# Nanobody variants against the chaperone NapD

Target, NapD from Rhodospirillales: MPRAPEVHISSLVIQHSPDRTEAVREAANAVAGLEWCASENGKAVVTLVTASAAEVVDRIAQLNAVPGVHTTTMVYHHYEPADAIDAA

Starting nanobody (numbered sequentially, not by an antibody scheme): QWQLVESGGGLVQAGGSLRLSCTASGFTEGIFFMGWYRQTAGNEREWVALIARDGTAFYADSVKGRFTISRDNAKNTVYLQMNSLKPEDTAVYYCTALRLLGLLGEIDRYWGQGTPVTVSS

The two are predicted to dock like this:
């Protein structure tokens, strides 16, 4: 059975020490599929594109390991294909 | 107020080509994904293609190799080049955009009004 390719689109909010912003940005931008979108005073919003839900979890774990990061929260998650019933 | 305006739909013979375009206007800051869905009568909208701000493109299996999505970020415009069209591609094609709503990480999804494509045999 051929497996349909997936794309997962997420937004994440990273709360981090404000004095660590540049280091966190550099580390975040090294994460595959991640785009740094906005930040202010220890709060950053990023978008994340992955090939699976498991990769989203892995990327969140990578971010949480960055020194100065306090939390990484997924706010939005959309994926395709939606496993539509009639995908013949 | 903002809008997604599609154009380029029409009637084409099987094996032919069409190029769809969709332009976002109004509150366009924060758009990070654009794409295309299509819908036939009696069915749910079907994903066709999505493109990230950096140009990375994703396609449904049914259109891979025949359709190409591209975008012009300066114009907030996405294009769908449809080649080797088949009668099965007949549908109303809808533009979509995902917009990030600031530092809360919330995403709004927007739809155009659709552009009909008919592929005759």

All structures and binding effects here are predictions from computer-modelled interfaces, not measurements.

## 1. Y59V and E106N

The starting design is the current lead. Its Y59, in CDR2, has no steady target contact, and E106, in CDR3, only grazes target V75. Would the Y59V/E106N variant be a stronger or a weaker candidate?

Result: Weaker, by prediction, so the lead stays. The candidate cannot be placed reliably on the target, and neither mutation can be blamed alone.

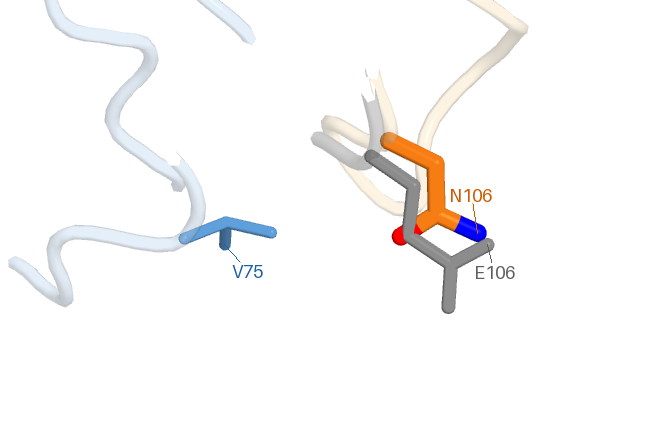
E106N near target V75, with the old side chain gray, the new one orange and the target's residues blue. These views use one predicted model apiece and draw its polar contacts as dashes; the text goes by what most predictions agree on, which may be fewer bonds.

## 2. E106G and I107V

Next to E106 in CDR3, I107 rests against target S11 and Y76. What is the verdict on E106G with I107V?

Result: Highly detrimental in the model, and the pair is dropped. No dependable binding arrangement emerges. Glycine may loosen the loop, but this candidate does not separate the two mutations.

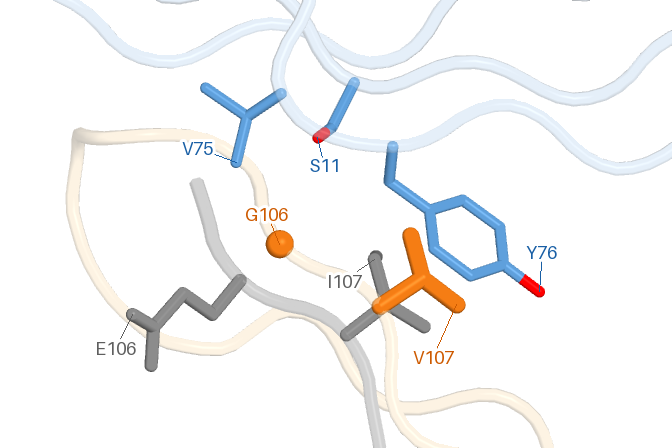
E106G and I107V laid onto the earlier design's pose, beside target S11, V75 and Y76.

## 3. L98F

In CDR3, L98 lies against target I9. Does L98F weaken or strengthen the association?

Result: It strengthens the predicted association and gives a new lead. F98 keeps I9 and reaches target Y76 and H78. The larger aromatic side chain probably covers these strand residues better, outweighing the loss of binder L103's contact with target V45 and binder R109's hydrogen bond to H78.

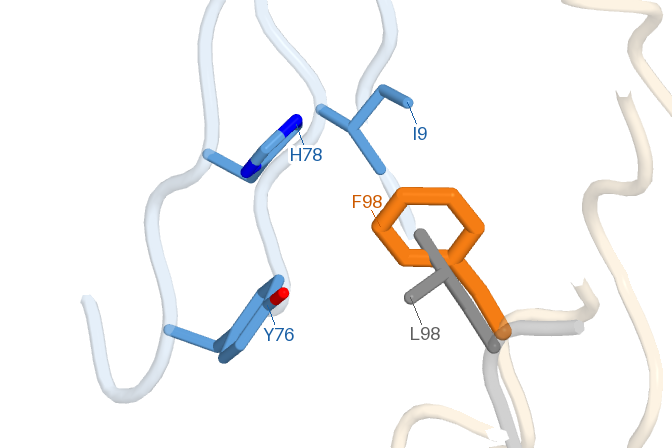
L98F with target I9, Y76 and H78.

## 4. F58Y and I107V

CDR2 residue F58 touches target V7 and V49, while CDR3 residue I107 meets target S11 and Y76. After F58Y and I107V, does the binder attach better?

Result: Yes, it is predicted to attach better, and both mutations join L98F in the current lead. Y58 keeps the same partners, and V107 keeps only Y76. These contacts do not explain the gain or show which mutation supplies it.

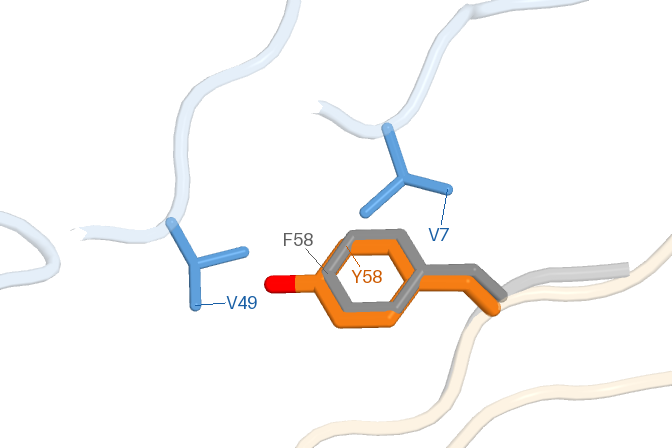
F58Y with target V7 and V49.

## 5. G105H

The backbone of G105, in CDR3, forms a hydrogen bond with target S11. Is the G105H version a better binder than the current lead?

Result: No, it is a poorer binder in the model. H105 keeps the bond and adds contact with target V75, and binder F32, F33 and W47 gain contacts too. However, binder F98 loses target Y76, suggesting that making room for a side chain shifts CDR3.

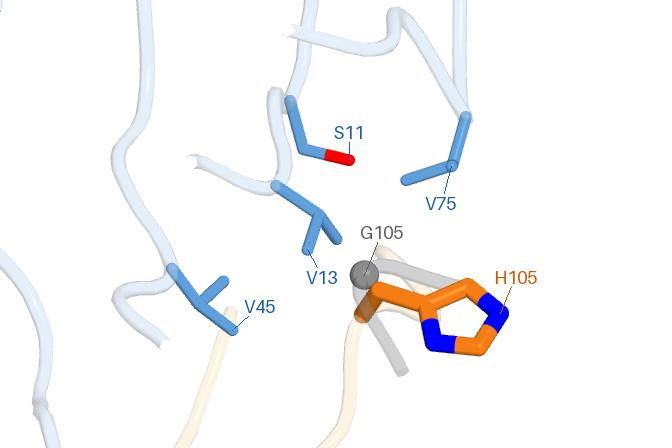
G105H with target S11, V13, V45 and V75.

## 6. V107L

CDR3 residue V107 sits against target Y76. Could V107L give the binder a tighter hold?

Result: No, the predicted hold is far looser. L107 still meets Y76, but binder F32 moves from target I9 and T47 to E35 and C37, and binder W47 loses target P81. Leucine branches farther from the backbone than valine or isoleucine, which may change how the whole binder sits.

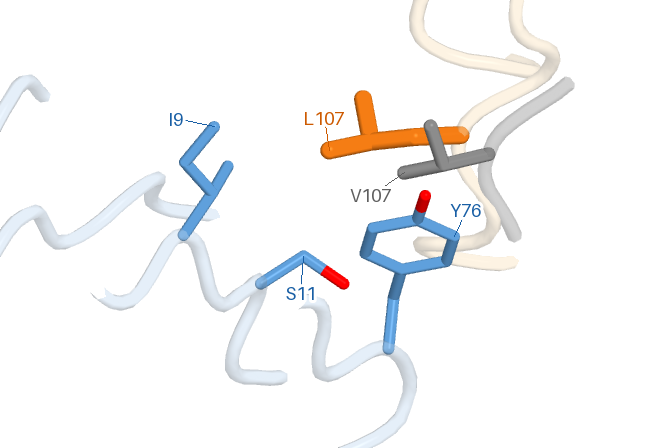
V107L with target I9, S11 and Y76.

## 7. R109H

In the current lead, CDR3 residue R109 only brushes target Y76 and H78. Would R109H make a stronger or a weaker candidate?

Result: Weaker, the prediction suggests. H109 settles against H78, while binder W47 loses target P81. Closer local packing may not make up for arginine's reach or positive charge.

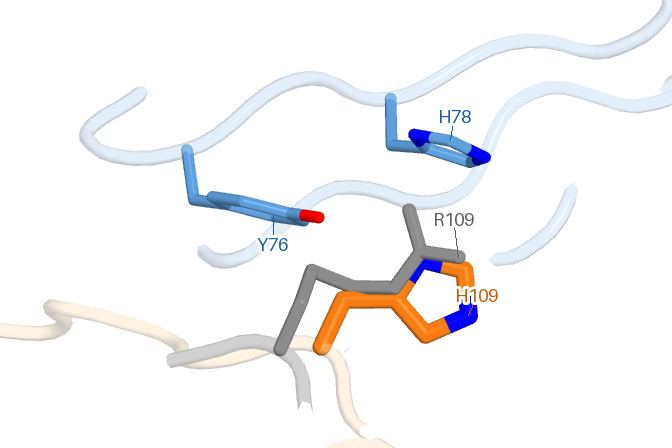
R109H with target Y76 and H78.

## 8. G105S

Binder G105 has no side chain and bonds to target S11 through its backbone. What is the verdict on G105S?

Result: Detrimental, as computed. Serine preserves the bond and touches target V75, but despite added contacts elsewhere, binder F98 again parts from target Y76. Even a small side chain seems to disturb this part of CDR3.

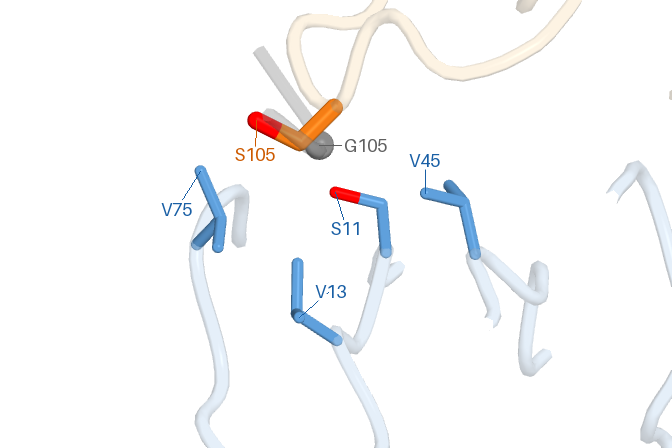
G105S with target S11, V13, V45 and V75.

## 9. L100F

L100, in CDR3, nestles against target C37 and V45. Does L100F weaken or strengthen the association?

Result: It weakens the modelled association. F100 keeps C37 but trades V45 for target A38. Both side chains are hydrophobic, so shape is the likely cause: the flat ring may not fit where leucine does.

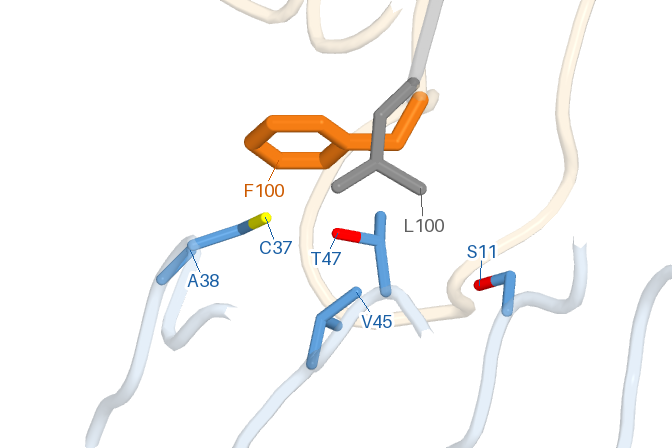
L100F with target S11, C37, A38, V45 and T47.

## 10. R109Q

Binder R109 carries a positive charge and makes glancing contact with target Y76 and H78. After R109Q, does the binder attach better?

Result: No, it is expected to attach less well. Q109 just grazes H78, and binder F33 gains target V7. The contacts explain little, though glutamine, like histidine, is shorter than arginine and lacks its steady charge.

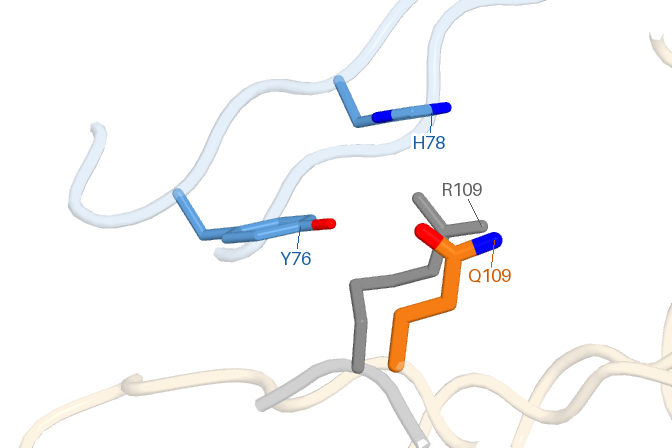
R109Q with target Y76 and H78.

## 11. Y58M

The ring of Y58, in CDR2, covers target V7 and V49. Is the Y58M version a better binder than the current lead?

Result: No, it is predicted to be poorer. M58 touches both valines, so lost partners are not the explanation. A flexible chain may cover them less effectively than a rigid ring.

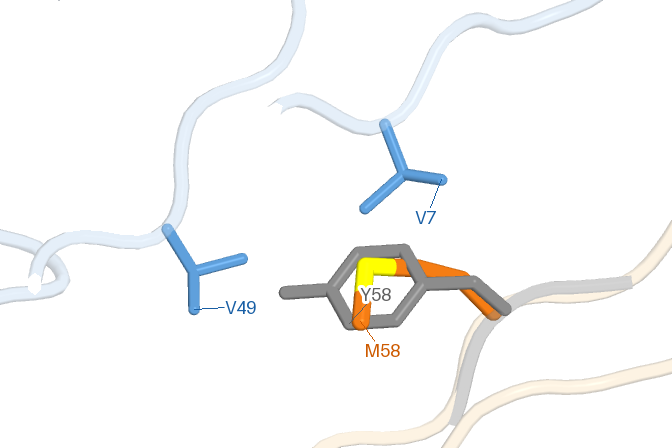
Y58M with target V7 and V49.

## 12. V107H

Binder V107 presents a small hydrophobic side chain to target Y76. Could V107H tighten the hold?

Result: No, the computed hold is much looser. The candidate's placement is too uncertain to assign contacts. A larger, more polar ring plausibly fits poorly in valine's space.

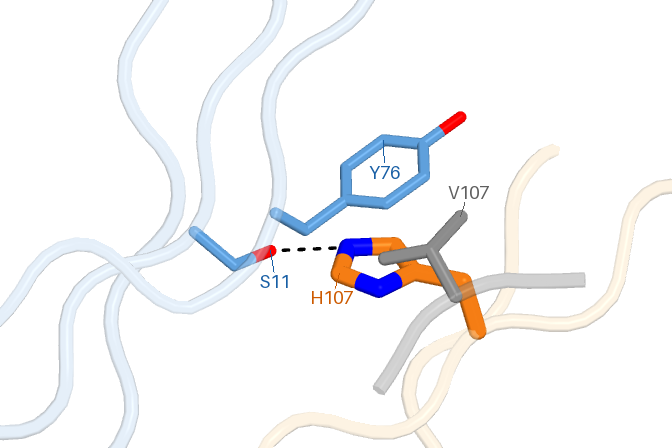
V107H with target S11 and Y76.

## 13. G105Q

Binder G105 meets the target through its backbone bond to S11. Would G105Q make a stronger or a weaker candidate?

Result: Far weaker, according to the model. Q105 keeps that bond, lies against target V13 and V75, and hydrogen-bonds to target K43. Yet binder F98 loses target Y76, as with histidine and serine. The loop shape that glycine allows probably matters more than the added contacts.

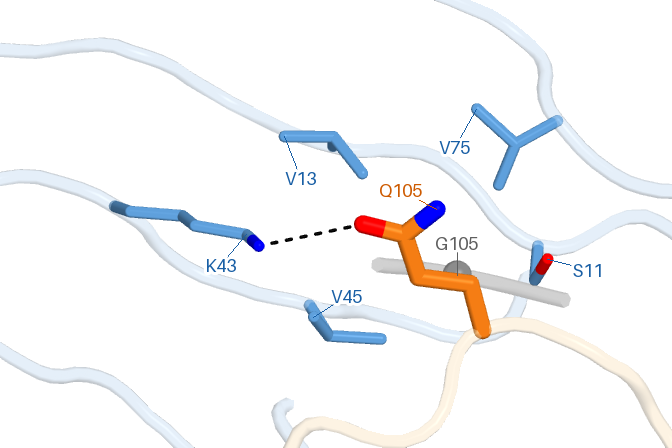
G105Q with target S11, V13, K43, V45 and V75.

## 14. V107K

Binder V107 is uncharged and leans on target Y76. What is the verdict on V107K?

Result: Strongly detrimental to predicted binding. No trustworthy placement is found, so contacts offer no explanation. Lysine is long and charged, and may be costly to bury here.

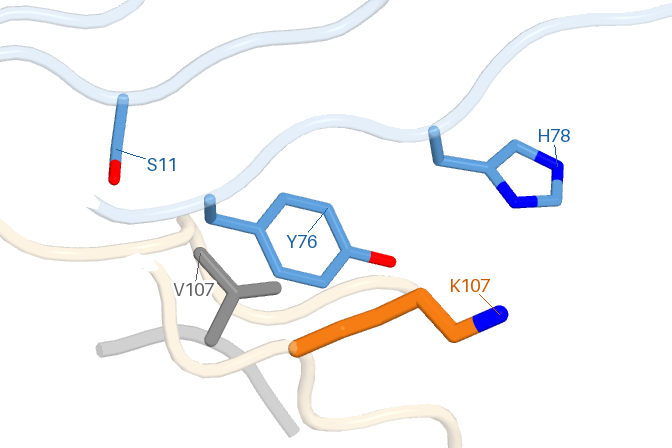
V107K laid onto the earlier design's pose, beside target S11, Y76 and H78.

## 15. F32D

F32, in CDR1, lies across target I9 and T47. Does F32D weaken or strengthen the association?

Result: It weakens the predicted association. D32 leaves both partners and only skims target C37. Contacts rearrange elsewhere, with binder Y37 losing its hydrogen bond to target E80 and binder R53 its salt bridge to target E35. A short, charged side chain is probably ill suited to this largely nonpolar patch.

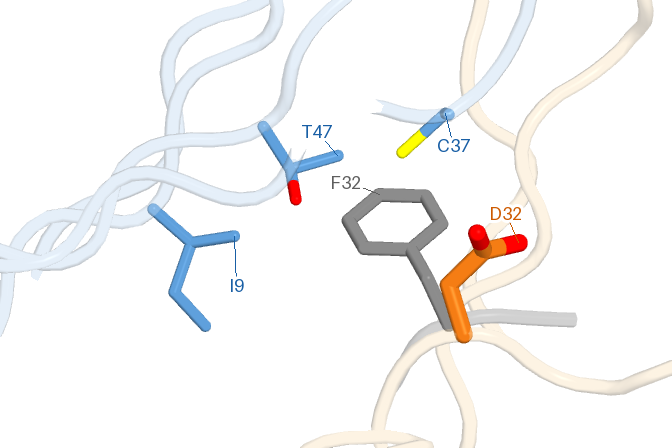
F32D with target I9, C37 and T47.

## 16. L103N

CDR3 residue L103 rests along a target strand at A38, S39 and E40. After L103N, does the binder attach better?

Result: No, it attaches less well in the model. N103 gives up that packing and makes a backbone hydrogen bond to target K43. The bond apparently cannot replace leucine's nonpolar coverage of the strand.

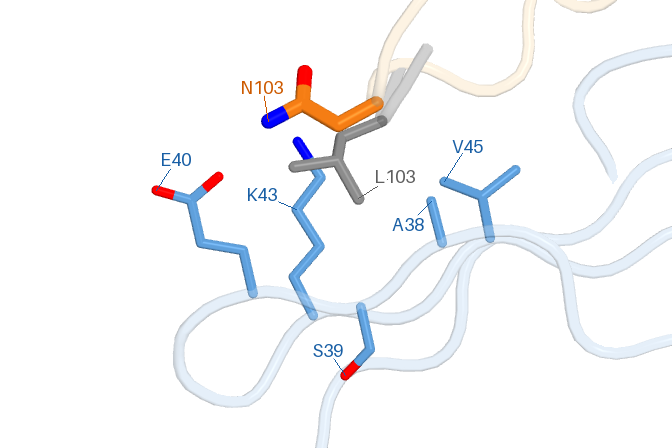
L103N with target A38, S39, E40, K43 and V45.

## 17. Y58L

Binder Y58 has hydrophobic partners in target V7 and V49. Is the Y58L version a better binder than the current lead?

Result: No, it is computed to be poorer. L58 retains both valines, while binder W47 loses target P81. Together with the methionine result, this suggests that an aromatic ring offers something beyond hydrophobicity here.

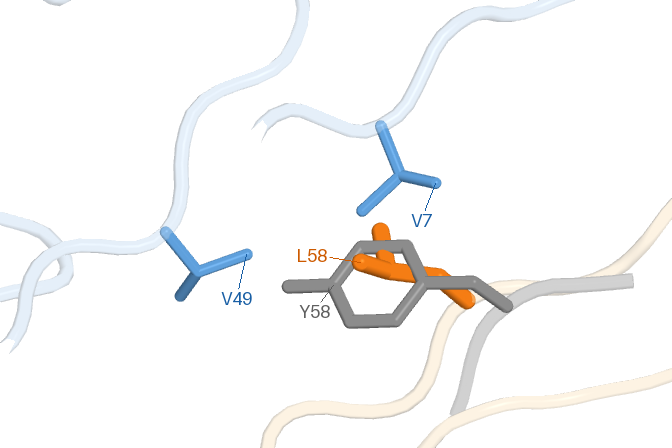
Y58L with target V7 and V49.

## 18. F32H

Binder F32 sets a nonpolar ring against target I9 and T47. Could F32H give a tighter hold?

Result: No, a looser hold is predicted. H32 shifts to target C37, while binder F33 and L50 pick up T47 and I9, respectively. Aspartate leaves the same patch, so polarity is a likely problem even when a ring is kept.

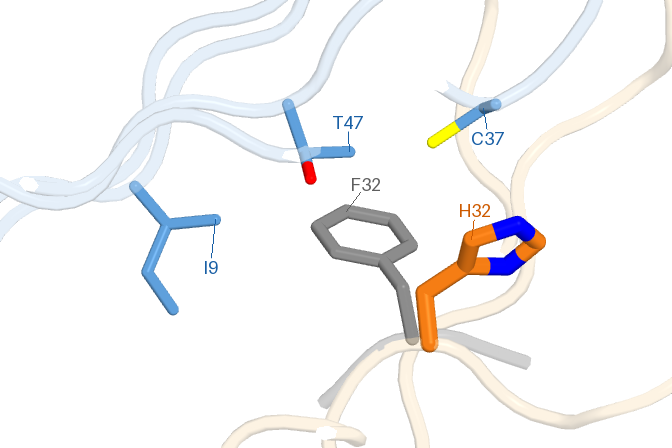
F32H with target I9, C37 and T47.

## 19. F33T

F33, in CDR1, touches target I9 and V49. Would F33T make a stronger or a weaker candidate?

Result: Stronger, by prediction, and it becomes the current lead. T33 keeps I9, binder A52 takes over V49, and binder W47 gains target P5 and E6. The smaller side chain may let neighbouring parts of the binder settle closer.

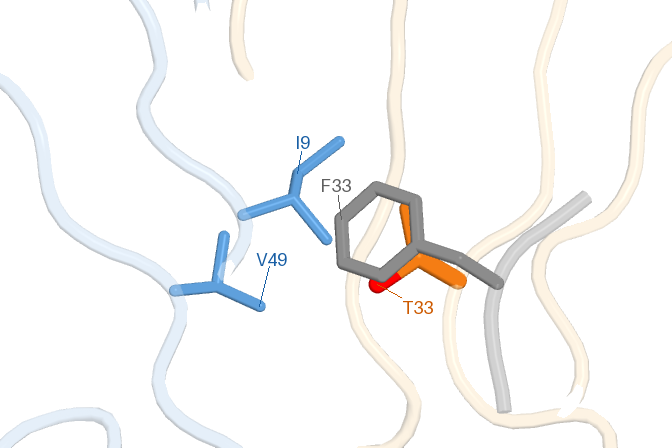
F33T with target I9 and V49.

## What the predictions favor

The best design overall carries F33T, F58Y, L98F and I107V. It is predicted to bind far better than the starting design, with a confidently modelled interface.

Its sequence: QWQLVESGGGLVQAGGSLRLSCTASGFTEGIFTMGWYRQTAGNEREWVALIARDGTAYYADSVKGRFTISRDNAKNTVYLQMNSLKPEDTAVYYCTAFRLLGLLGEVDRYWGQGTPVTVSS

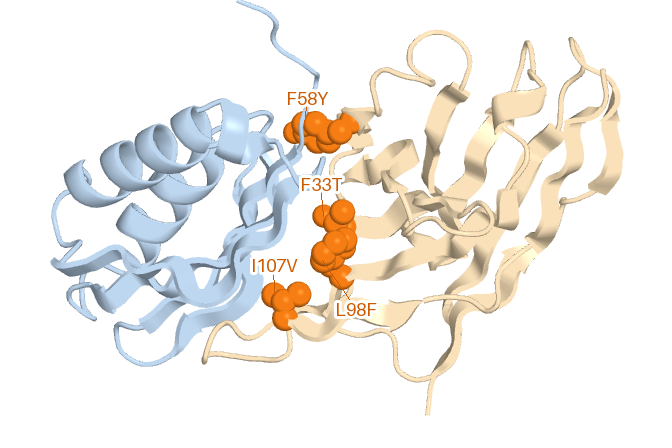
The final complex, with the target pale blue, the binder pale orange and side chains that differ from the start as orange spheres.

The predictions favor a binder that covers the target's exposed strands with well-fitted, mostly nonpolar side chains. Aromatic rings suit three binder positions: F32 on target I9 and T47, Y58 on target V7 and V49, and F98 on target I9, Y76 and H78. Leucine suits binder position 100, against target C37 and V45, and position 103, along target A38 to E40.

Elsewhere the models prefer small binder residues: threonine at 33, glycine at 105 with its backbone bond to target S11, and valine at 107 against target Y76. Arginine is favored at 109, where it hydrogen-bonds to target H78 in the best design. Binder Y37 and W47, in the framework, engage target E80 and nearby residues, and binder R53 pairs with target E35, though no candidate tests these three.

The predictions argue against polar replacements at binder positions 32 and 103, nonaromatic chains at 58, phenylalanine at 100, a side chain at 105, and especially leucine, histidine or lysine at 107. On this target, an added contact seems to be worth little if the rest of the interface fits less well as a result.